The target is a Toll/interleukin-1 receptor domain-containing protein from Cyanophyceae.

Target sequence: MSFIFISYSRQDQAYVSTLVQALQSHRLPVWIDDRIDYGTTWPRVIQDHLEQCAVFVVVMSPRSEDSHWVQCELSLALELKKPIFPLLLEGRRWLSVAAIQSVDVLGGQLPPARFFDTVRGYFPTATVAESLPV

Starting nanobody, numbered sequentially along the chain: QVQLQESGGGLVQAGGSLRLSCAASGSSLSNYGAGWYRQAPGKQRELVAHSLSDDFSIYADSVKGRFTISRDNAKNTVYLQMNSLKPEDTAVYYCNAVRYSRRAGEIQYWGQGTQVTVSS

Structure prediction before any mutation:
């Protein structure tokens, strides 16, 4: 069972909440990292989810650019050869993903419809009412 | 608070090897991701290698196959074994310890740095 992994700075959580709602409204499975419980080191659960995700989304901003954990998540996603979708929320595009076409979401706009269609192609036809256990 | 002290830097000829050490005090490194960044003059600091967990580390593409990060939890120390050194590896190498807290966000600690100079 696969899903979208979203890598972002907590300082951009307001935007990411709207993005998650939009992905869910398109019935795209999203794993939401609350990060409440790990406070010290790289949790195994993050590594496992990065290894299992079908799509990796990174929200690019000056805050996520300076985030050690976002940069490590991106480095792992690149090493694992995951499909990567850079979303430019603020600032400039990163050199580390310069070869990948990014999606402009400047000013906090949602991605265009073609983004959701493209991401959908990494998932099989979903059955209605599928959800992750709590 | 964790305090980090690097050692093992110096001058080495191209093709040579060095082993950097980073000793931590004040807190156990087992509670942190720990690793190495470097900064050459006029350049931005860049990730070199990081031990994110006991069984997972990441490496910059430029050092893969030449550098190896390891930990010794009993000595509260992280190491960087640097083989097949090249002049472009010349930089100040900084030990870095990182933890994540929901309230505080990402918290990073840095050593003072140790100079590595690779001569041709």
């Amino acid at each position: 069972m696969s899903f979208i992994f979203i890598s972002y700075s907590r300082q951009d959580q307001a935007y990411v909440s709207t993005l998650v709602q939009a992905l869910q409204s398109h019935r795209l499975p999203v794993w939401i990292d609350d990060r409440i419980d790990y406070g010290t080191t790289w949790p195994r659960v993050i590594q496992d989810h990065l290894e299992q995700c079908a799509v990796f989304v990174v929200v690019m901003s000056p805050r996520s650019e300076d985030s050690h954990w976002v940069q490590c998540e991106l480095s792992l996603a690149l090493e694992l050869k995951k499909p990567i979708f850079p979303l430019l929320l603020e600032g400039r595009r990163w050199l580390s993903v310069a070869a990948i076409q990014s999606v402009d979401v400047l000013g906090g706009q949602l991605p265009p419809a073609r983004f959701f269609d493209t991401v959908r192609g990494y998932f099989p036809t979903a059955t209605v009412a599928e959800s992750l256990p709590v | 608070q964790v305090q980090l002290q690097e050692s093992g830097g110096g001058l080495v000829q191209a093709g040579g090897s060095l082993r950097l050490s980073c000793a931590a005090s004040g807190s156990s490194l087992s509670n942190y991701g720990a690793g190495w960044y470097r900064q050459a003059p006029g350049k931005q600091r860049e990730l070199v290698a990081h031990s994110l967990s006991d069984d997972f580390s990441i490496y910059a593409d430029s050092v893969k196959g030449r550098f190896t990060i390891s930990r010794d939890n009993a000595k509260n120390t992280v190491y960087l074994q640097m083989n097949s050194l090249k002049p472009e590896d010349t930089a100040v190498y900084y030990c870095n310890a990182v933890r994540y807290s929901r309230r505080a966000g990402e918290i990073q600690y840095w050593g003072q740095g140790t100079q590595v100079t690779v001569s041709s």

Every structure and binding outcome here is a prediction from modeled target–binder complexes, not a measurement.

## Positions 55 and 56

The starting nanobody, our working design, has no reliable pose on the target, so its contacts are unknown. How does a variant with tyrosine in place of Asp55 and tryptophan in place of Phe56, both in CDR2, compare with it?

Its predicted affinity falls short. These mutations add aromatic bulk and remove a negative charge, but the pose remains uncertain, leaving no contacts to explain the loss.

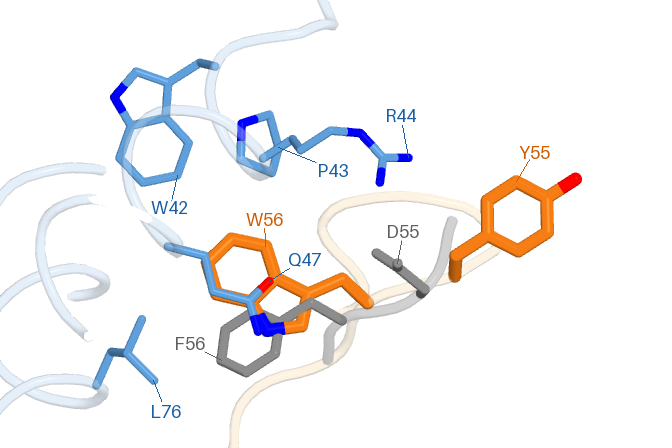
Tryptophan in place of Phe56 and tyrosine in place of Asp55, with target Trp42, Arg44 and Gln47; old side chains are gray, new ones orange and target residues blue. Throughout, dashed lines are the polar contacts of just the one model drawn; the text counts only contacts that most of the models share.

## Positions 100 and 106

Does binding change with histidine in place of Tyr100 and aspartate in place of Glu106, both in the binder's CDR3?

It seems to: predicted binding weakens. The ring shrinks and the acid loses reach, though without a dependable pose we cannot tell which matters.

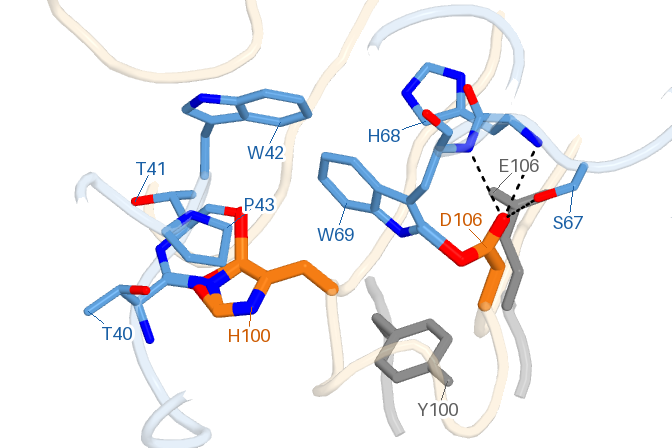
Histidine in place of Tyr100 and aspartate in place of Glu106, with target Trp42, His68 and Trp69.

## Positions 102 and 108

How do glutamate in place of Arg102 and arginine in place of Gln108 look for binding?

Poor; modeled binding deteriorates. One CDR3 charge is reversed and another added, and the nanobody still finds no clear placement.

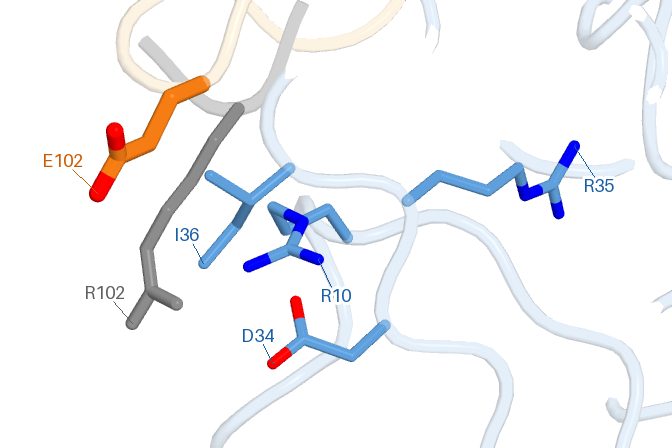
Glutamate in place of Arg102, with target Arg10, Asp34, Arg35 and Ile36.

## Positions 32 and 96

Suppose we introduce tryptophan in place of Tyr32 in CDR1 and tyrosine in place of Asn96 in CDR3. What happens?

Predicted binding decreases. Larger aromatics can bury more surface, but they need somewhere to fit, and no convincing fit emerges.

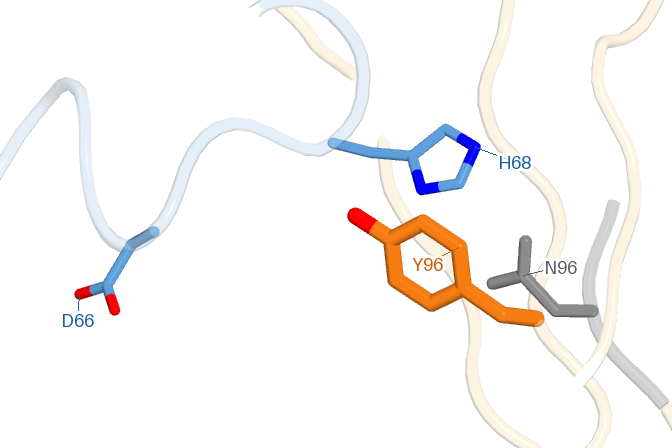
Tyrosine in place of Asn96, with target Asp66 and His68.

## Positions 31 and 106

How does a variant with glutamine in place of Asn31 in CDR1 and serine in place of Glu106 in CDR3 compare?

It is predicted to trail the working design. Lengthening an amide and removing an acid leave the pose unresolved, so the cause is unclear.

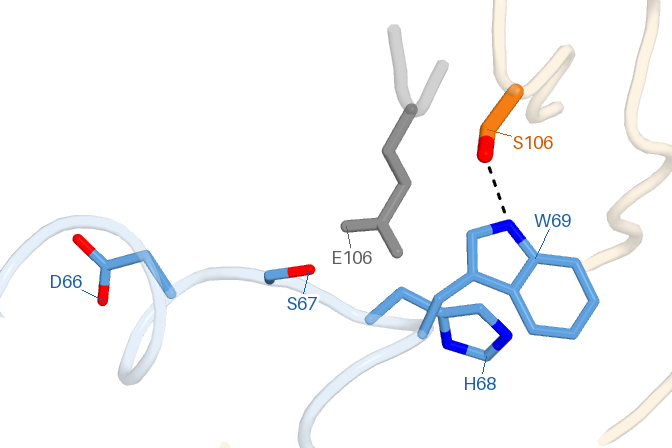
Serine in place of Glu106, with target Ser67, His68 and Trp69.

## Positions 32 and 56

Do isoleucine in place of Tyr32 and proline in place of Phe56 affect binding?

Apparently so: computed binding weakens. The binder loses two aromatic rings, and proline restricts the CDR2 backbone. Either could matter, but there is no trustworthy pose to check.

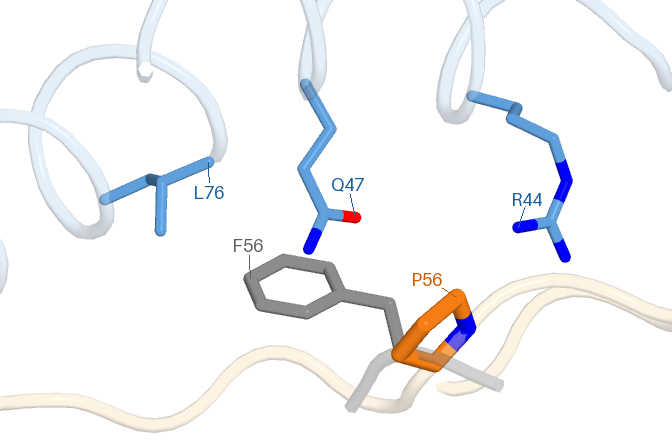
Proline in place of Phe56, with target Arg44, Gln47 and Leu76.

## Positions 30 and 106

What is the outlook for leucine in place of Ser30 in CDR1 and tryptophan in place of Glu106 in CDR3?

Unfavorable, with predicted binding declining. The extra hydrophobic surface does not settle the nanobody on any site.

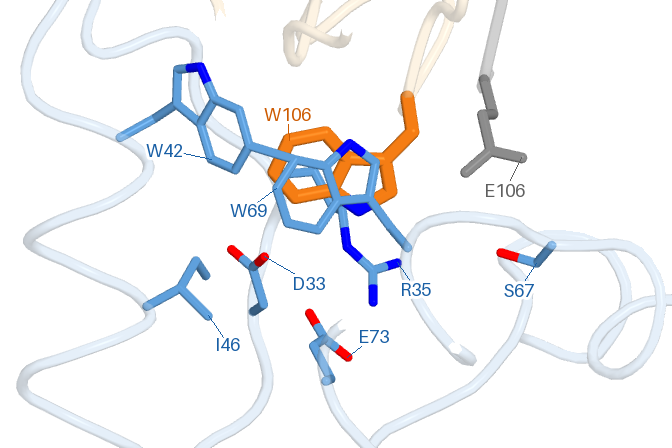
Tryptophan in place of Glu106, with target Trp42, Trp69 and Glu73.

## Positions 53 and 58

What happens if CDR2 takes glutamine in place of Ser53 and serine in place of Ile58?

Binding is expected to drop. One side chain grows and another turns small and polar, while the placement stays uncertain. The starting sequence remains the working design.

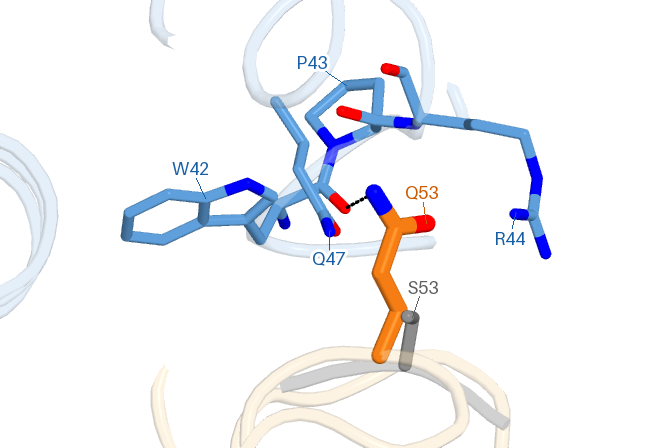
Glutamine in place of Ser53, with target Trp42, Pro43, Arg44 and Gln47.

## Positions 33 and 58

Neither Gly33 in CDR1 nor Ile58 in CDR2 has a known partner. How does a variant with serine in place of Gly33 and leucine in place of Ile58 compare?

It outperforms the working design in predicted affinity, and a credible pose appears. Binder Ser33 hydrogen-bonds to target His68, while Leu58 rests against target Cys72 and Leu76.

Serine offers a hydroxyl that glycine lacks, and leucine, branching farther from the backbone than isoleucine, may fit this helical surface better. Either or both could account for the gain. Both mutations enter the working design.

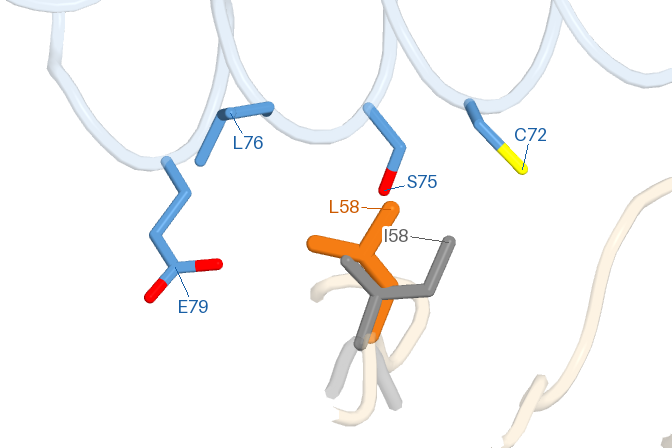
Leucine in place of Ile58, with target Cys72, Ser75, Leu76 and Glu79.

## Positions 56 and 102

Binder Phe56 now lies against target Trp42, Gln47 and Leu76, and binder Arg102 touches target Asp37. Do glutamine in place of Phe56 and phenylalanine in place of Arg102 affect binding?

They seem to: predicted binding weakens sharply, and the pose is no longer reliable. Glutamine probably covers the largely hydrophobic patch poorly, while phenylalanine removes a positive charge beside an acid. Their shares of the loss cannot be separated.

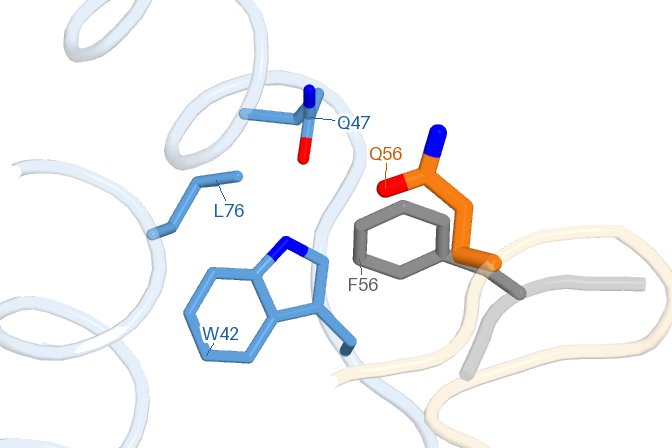
Glutamine in place of Phe56, with target Trp42, Gln47 and Leu76.

## Positions 33 and 101

Binder Ser33 hydrogen-bonds to target His68, whereas Ser101 in CDR3 has no consistent partner. How do proline in place of Ser33 and aspartate in place of Ser101 look?

Unpromising; modeled binding deteriorates, and the pose becomes uncertain. Proline cannot supply serine's hydrogen bond, and aspartate may bring unwelcome negative charge near target Asp37. The working design keeps both serines.

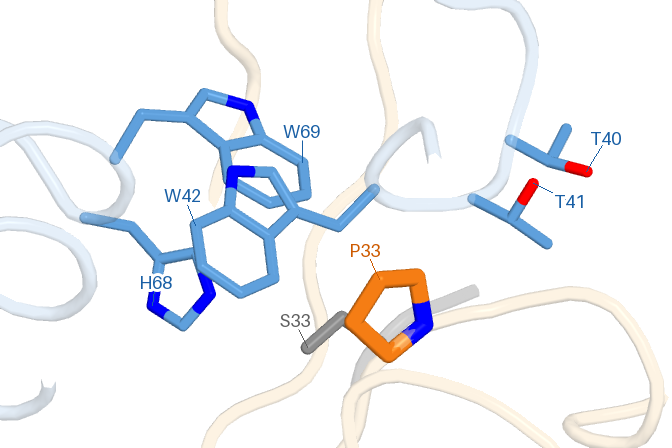
Proline in place of Ser33, with target Trp42, His68 and Trp69.

## Positions 98 and 100

In CDR3, Val98 touches target His68, and Tyr100 leans on target Arg35 and Trp69. What happens with threonine in place of Val98 and glutamate in place of Tyr100?

Predicted binding stays about level. Thr98, similar in shape to valine, contacts target His68 and Trp69. Glu100 hydrogen-bonds to target Trp69 and forms a backbone-to-backbone bond with target Gly39, while binder Lys64 loses contact with target Glu79.

The new polar bonds may offset the lost packing, suggesting that position 100 need not be aromatic. Neither mutation is kept.

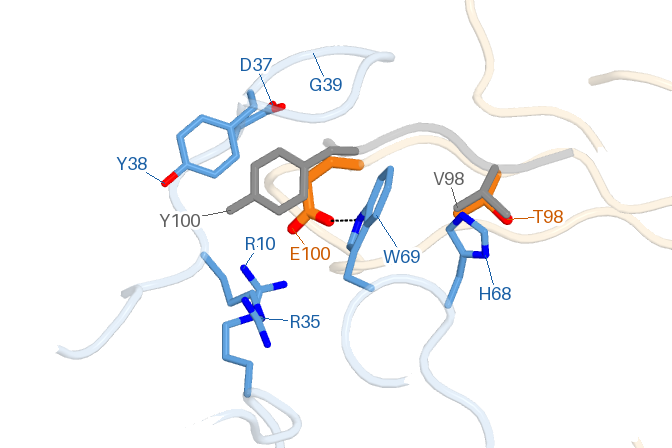
Glutamate in place of Tyr100 and threonine in place of Val98, with target Arg35, Gly39, His68 and Trp69.

## Positions 52 and 104

Leu52 in CDR2 packs against target Trp42 and Cys72 and makes a backbone hydrogen bond to target Thr41; Ala104 in CDR3 has no lasting contact. How does a variant with isoleucine in place of Leu52 and glutamate in place of Ala104 compare?

It closely matches the working design in predicted affinity. The pose shifts, with Ile52 retaining only the Cys72 contact and Glu104 finding no regular partner. Binder Ser53 and Asp55 gain hydrogen bonds to target Gln47, and Phe56 reaches target Ser75. Meanwhile, binder Tyr37 loses its bond to target His68, and binder Gln44 leaves target Arg92 and Arg93.

These exchanges appear to cancel, and the working design is unchanged.

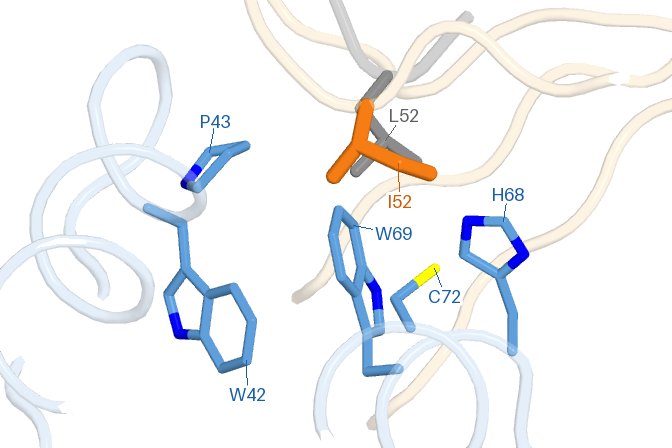
Isoleucine in place of Leu52, with target Trp42, Trp69 and Cys72.

## Positions 100 and 104

Binder Tyr100 still rests on target Arg35 and Trp69, with Ala104 unengaged. Do asparagine in place of Tyr100 and serine in place of Ala104 affect binding?

They seem to: predicted binding improves greatly. Asn100 packs against target Ile36 and Trp69 and hydrogen-bonds to both Trp69 and the backbone of target Thr40. Ser104 makes no persistent contact, and binder Glu106 loses a bond to the target's Trp69 backbone.

A short, neutral amide can both donate and accept hydrogen bonds, so it may suit this loop better than a bulky ring or the longer, charged glutamate. The contacts point toward Asn100, although serine could help by shaping CDR3. Both are carried forward.

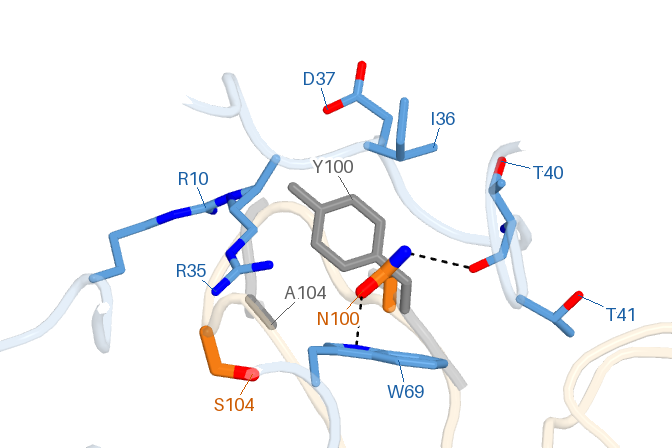
Asparagine in place of Tyr100 and serine in place of Ala104, with target Ile36, Thr40 and Trp69.

## Positions 56 and 105

Binder Phe56 sits against target Trp42, Gln47 and Leu76, while Gly105 in CDR3 only grazes target Arg10 and Trp69. How do tryptophan in place of Phe56 and proline in place of Gly105 look?

Promising: modeled binding improves. The pose shifts, and Trp56 spans target Pro43, Ile46, Gln47, Cys72 and Leu76. Pro105 has no stable contact. Binder Ser33 gains packing against target His68, and binder Leu52 and Arg99 engage target Trp69. Binder Tyr37 and Gln44 part from target His68 and Arg92, respectively.

The larger ring plausibly bridges two helices, while proline may stiffen CDR3; neither is tested alone. Trp56 fared worse earlier alongside Tyr55 in the starting design, so its value may depend on its neighbors or an established pose. Both mutations are kept.

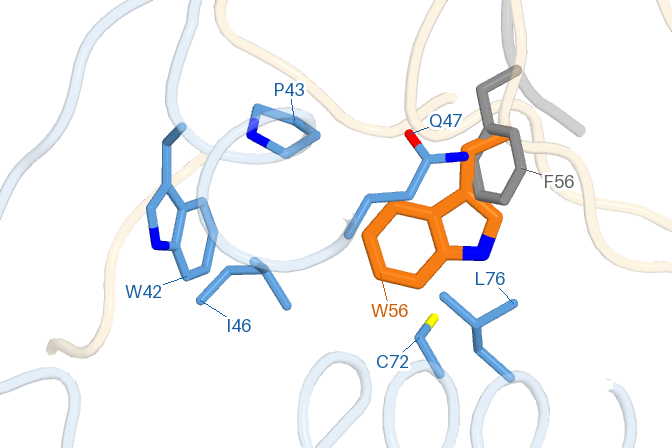
Tryptophan in place of Phe56, with target Pro43, Ile46, Gln47, Cys72 and Leu76.

## What the target favors

The best design carries Ser33, Trp56, Leu58, Asn100, Ser104 and Pro105. It has a confidently modeled interface and is predicted to bind far better than the start.

Final sequence: QVQLQESGGGLVQAGGSLRLSCAASGSSLSNYSAGWYRQAPGKQRELVAHSLSDDWSLYADSVKGRFTISRDNAKNTVYLQMNSLKPEDTAVYYCNAVRNSRRSPEIQYWGQGTQVTVSS

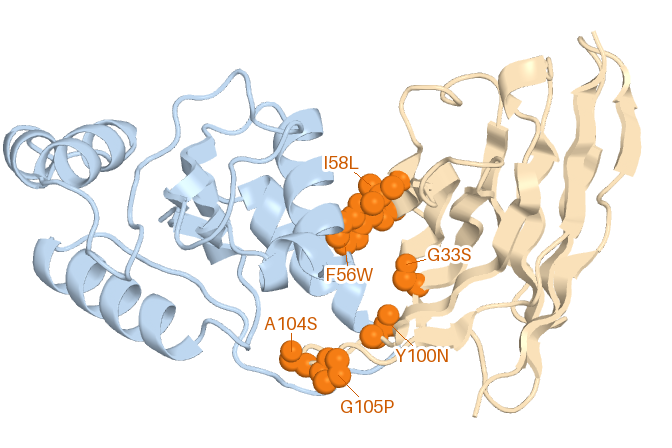
The whole final complex, with the target pale blue, the binder pale orange and side chains that differ from the start as orange spheres.

The predictions favor hydrophobic CDR2 side chains on the target's helices: a large aromatic at binder position 56, with leucines at 52 and 58 around target Cys72. Beside target His68 and Trp69, they favor a small hydrogen-bonding residue at binder position 33, a compact one at 98 and a short amide at 100. In the final model, Asn100 bonds to the backbone of target Tyr38 and Gly39.

Charged and polar partners complete the modeled interface. Binder Arg102 forms salt bridges with target Asp33 and Glu73, Arg103 with target Asp37, and Asp55 with target Arg44. Binder Ser101, Ser104 and Glu106 hydrogen-bond to target Asp37, Gln11 and Ser67, respectively.

Because every mutation comes paired, the cautions are tentative. The predictions argue against proline at binder position 33, an acid at 101, a small polar residue at 58, and giving up the aromatic ring at 56, the arginine at 102 or the acids at 55 and 106.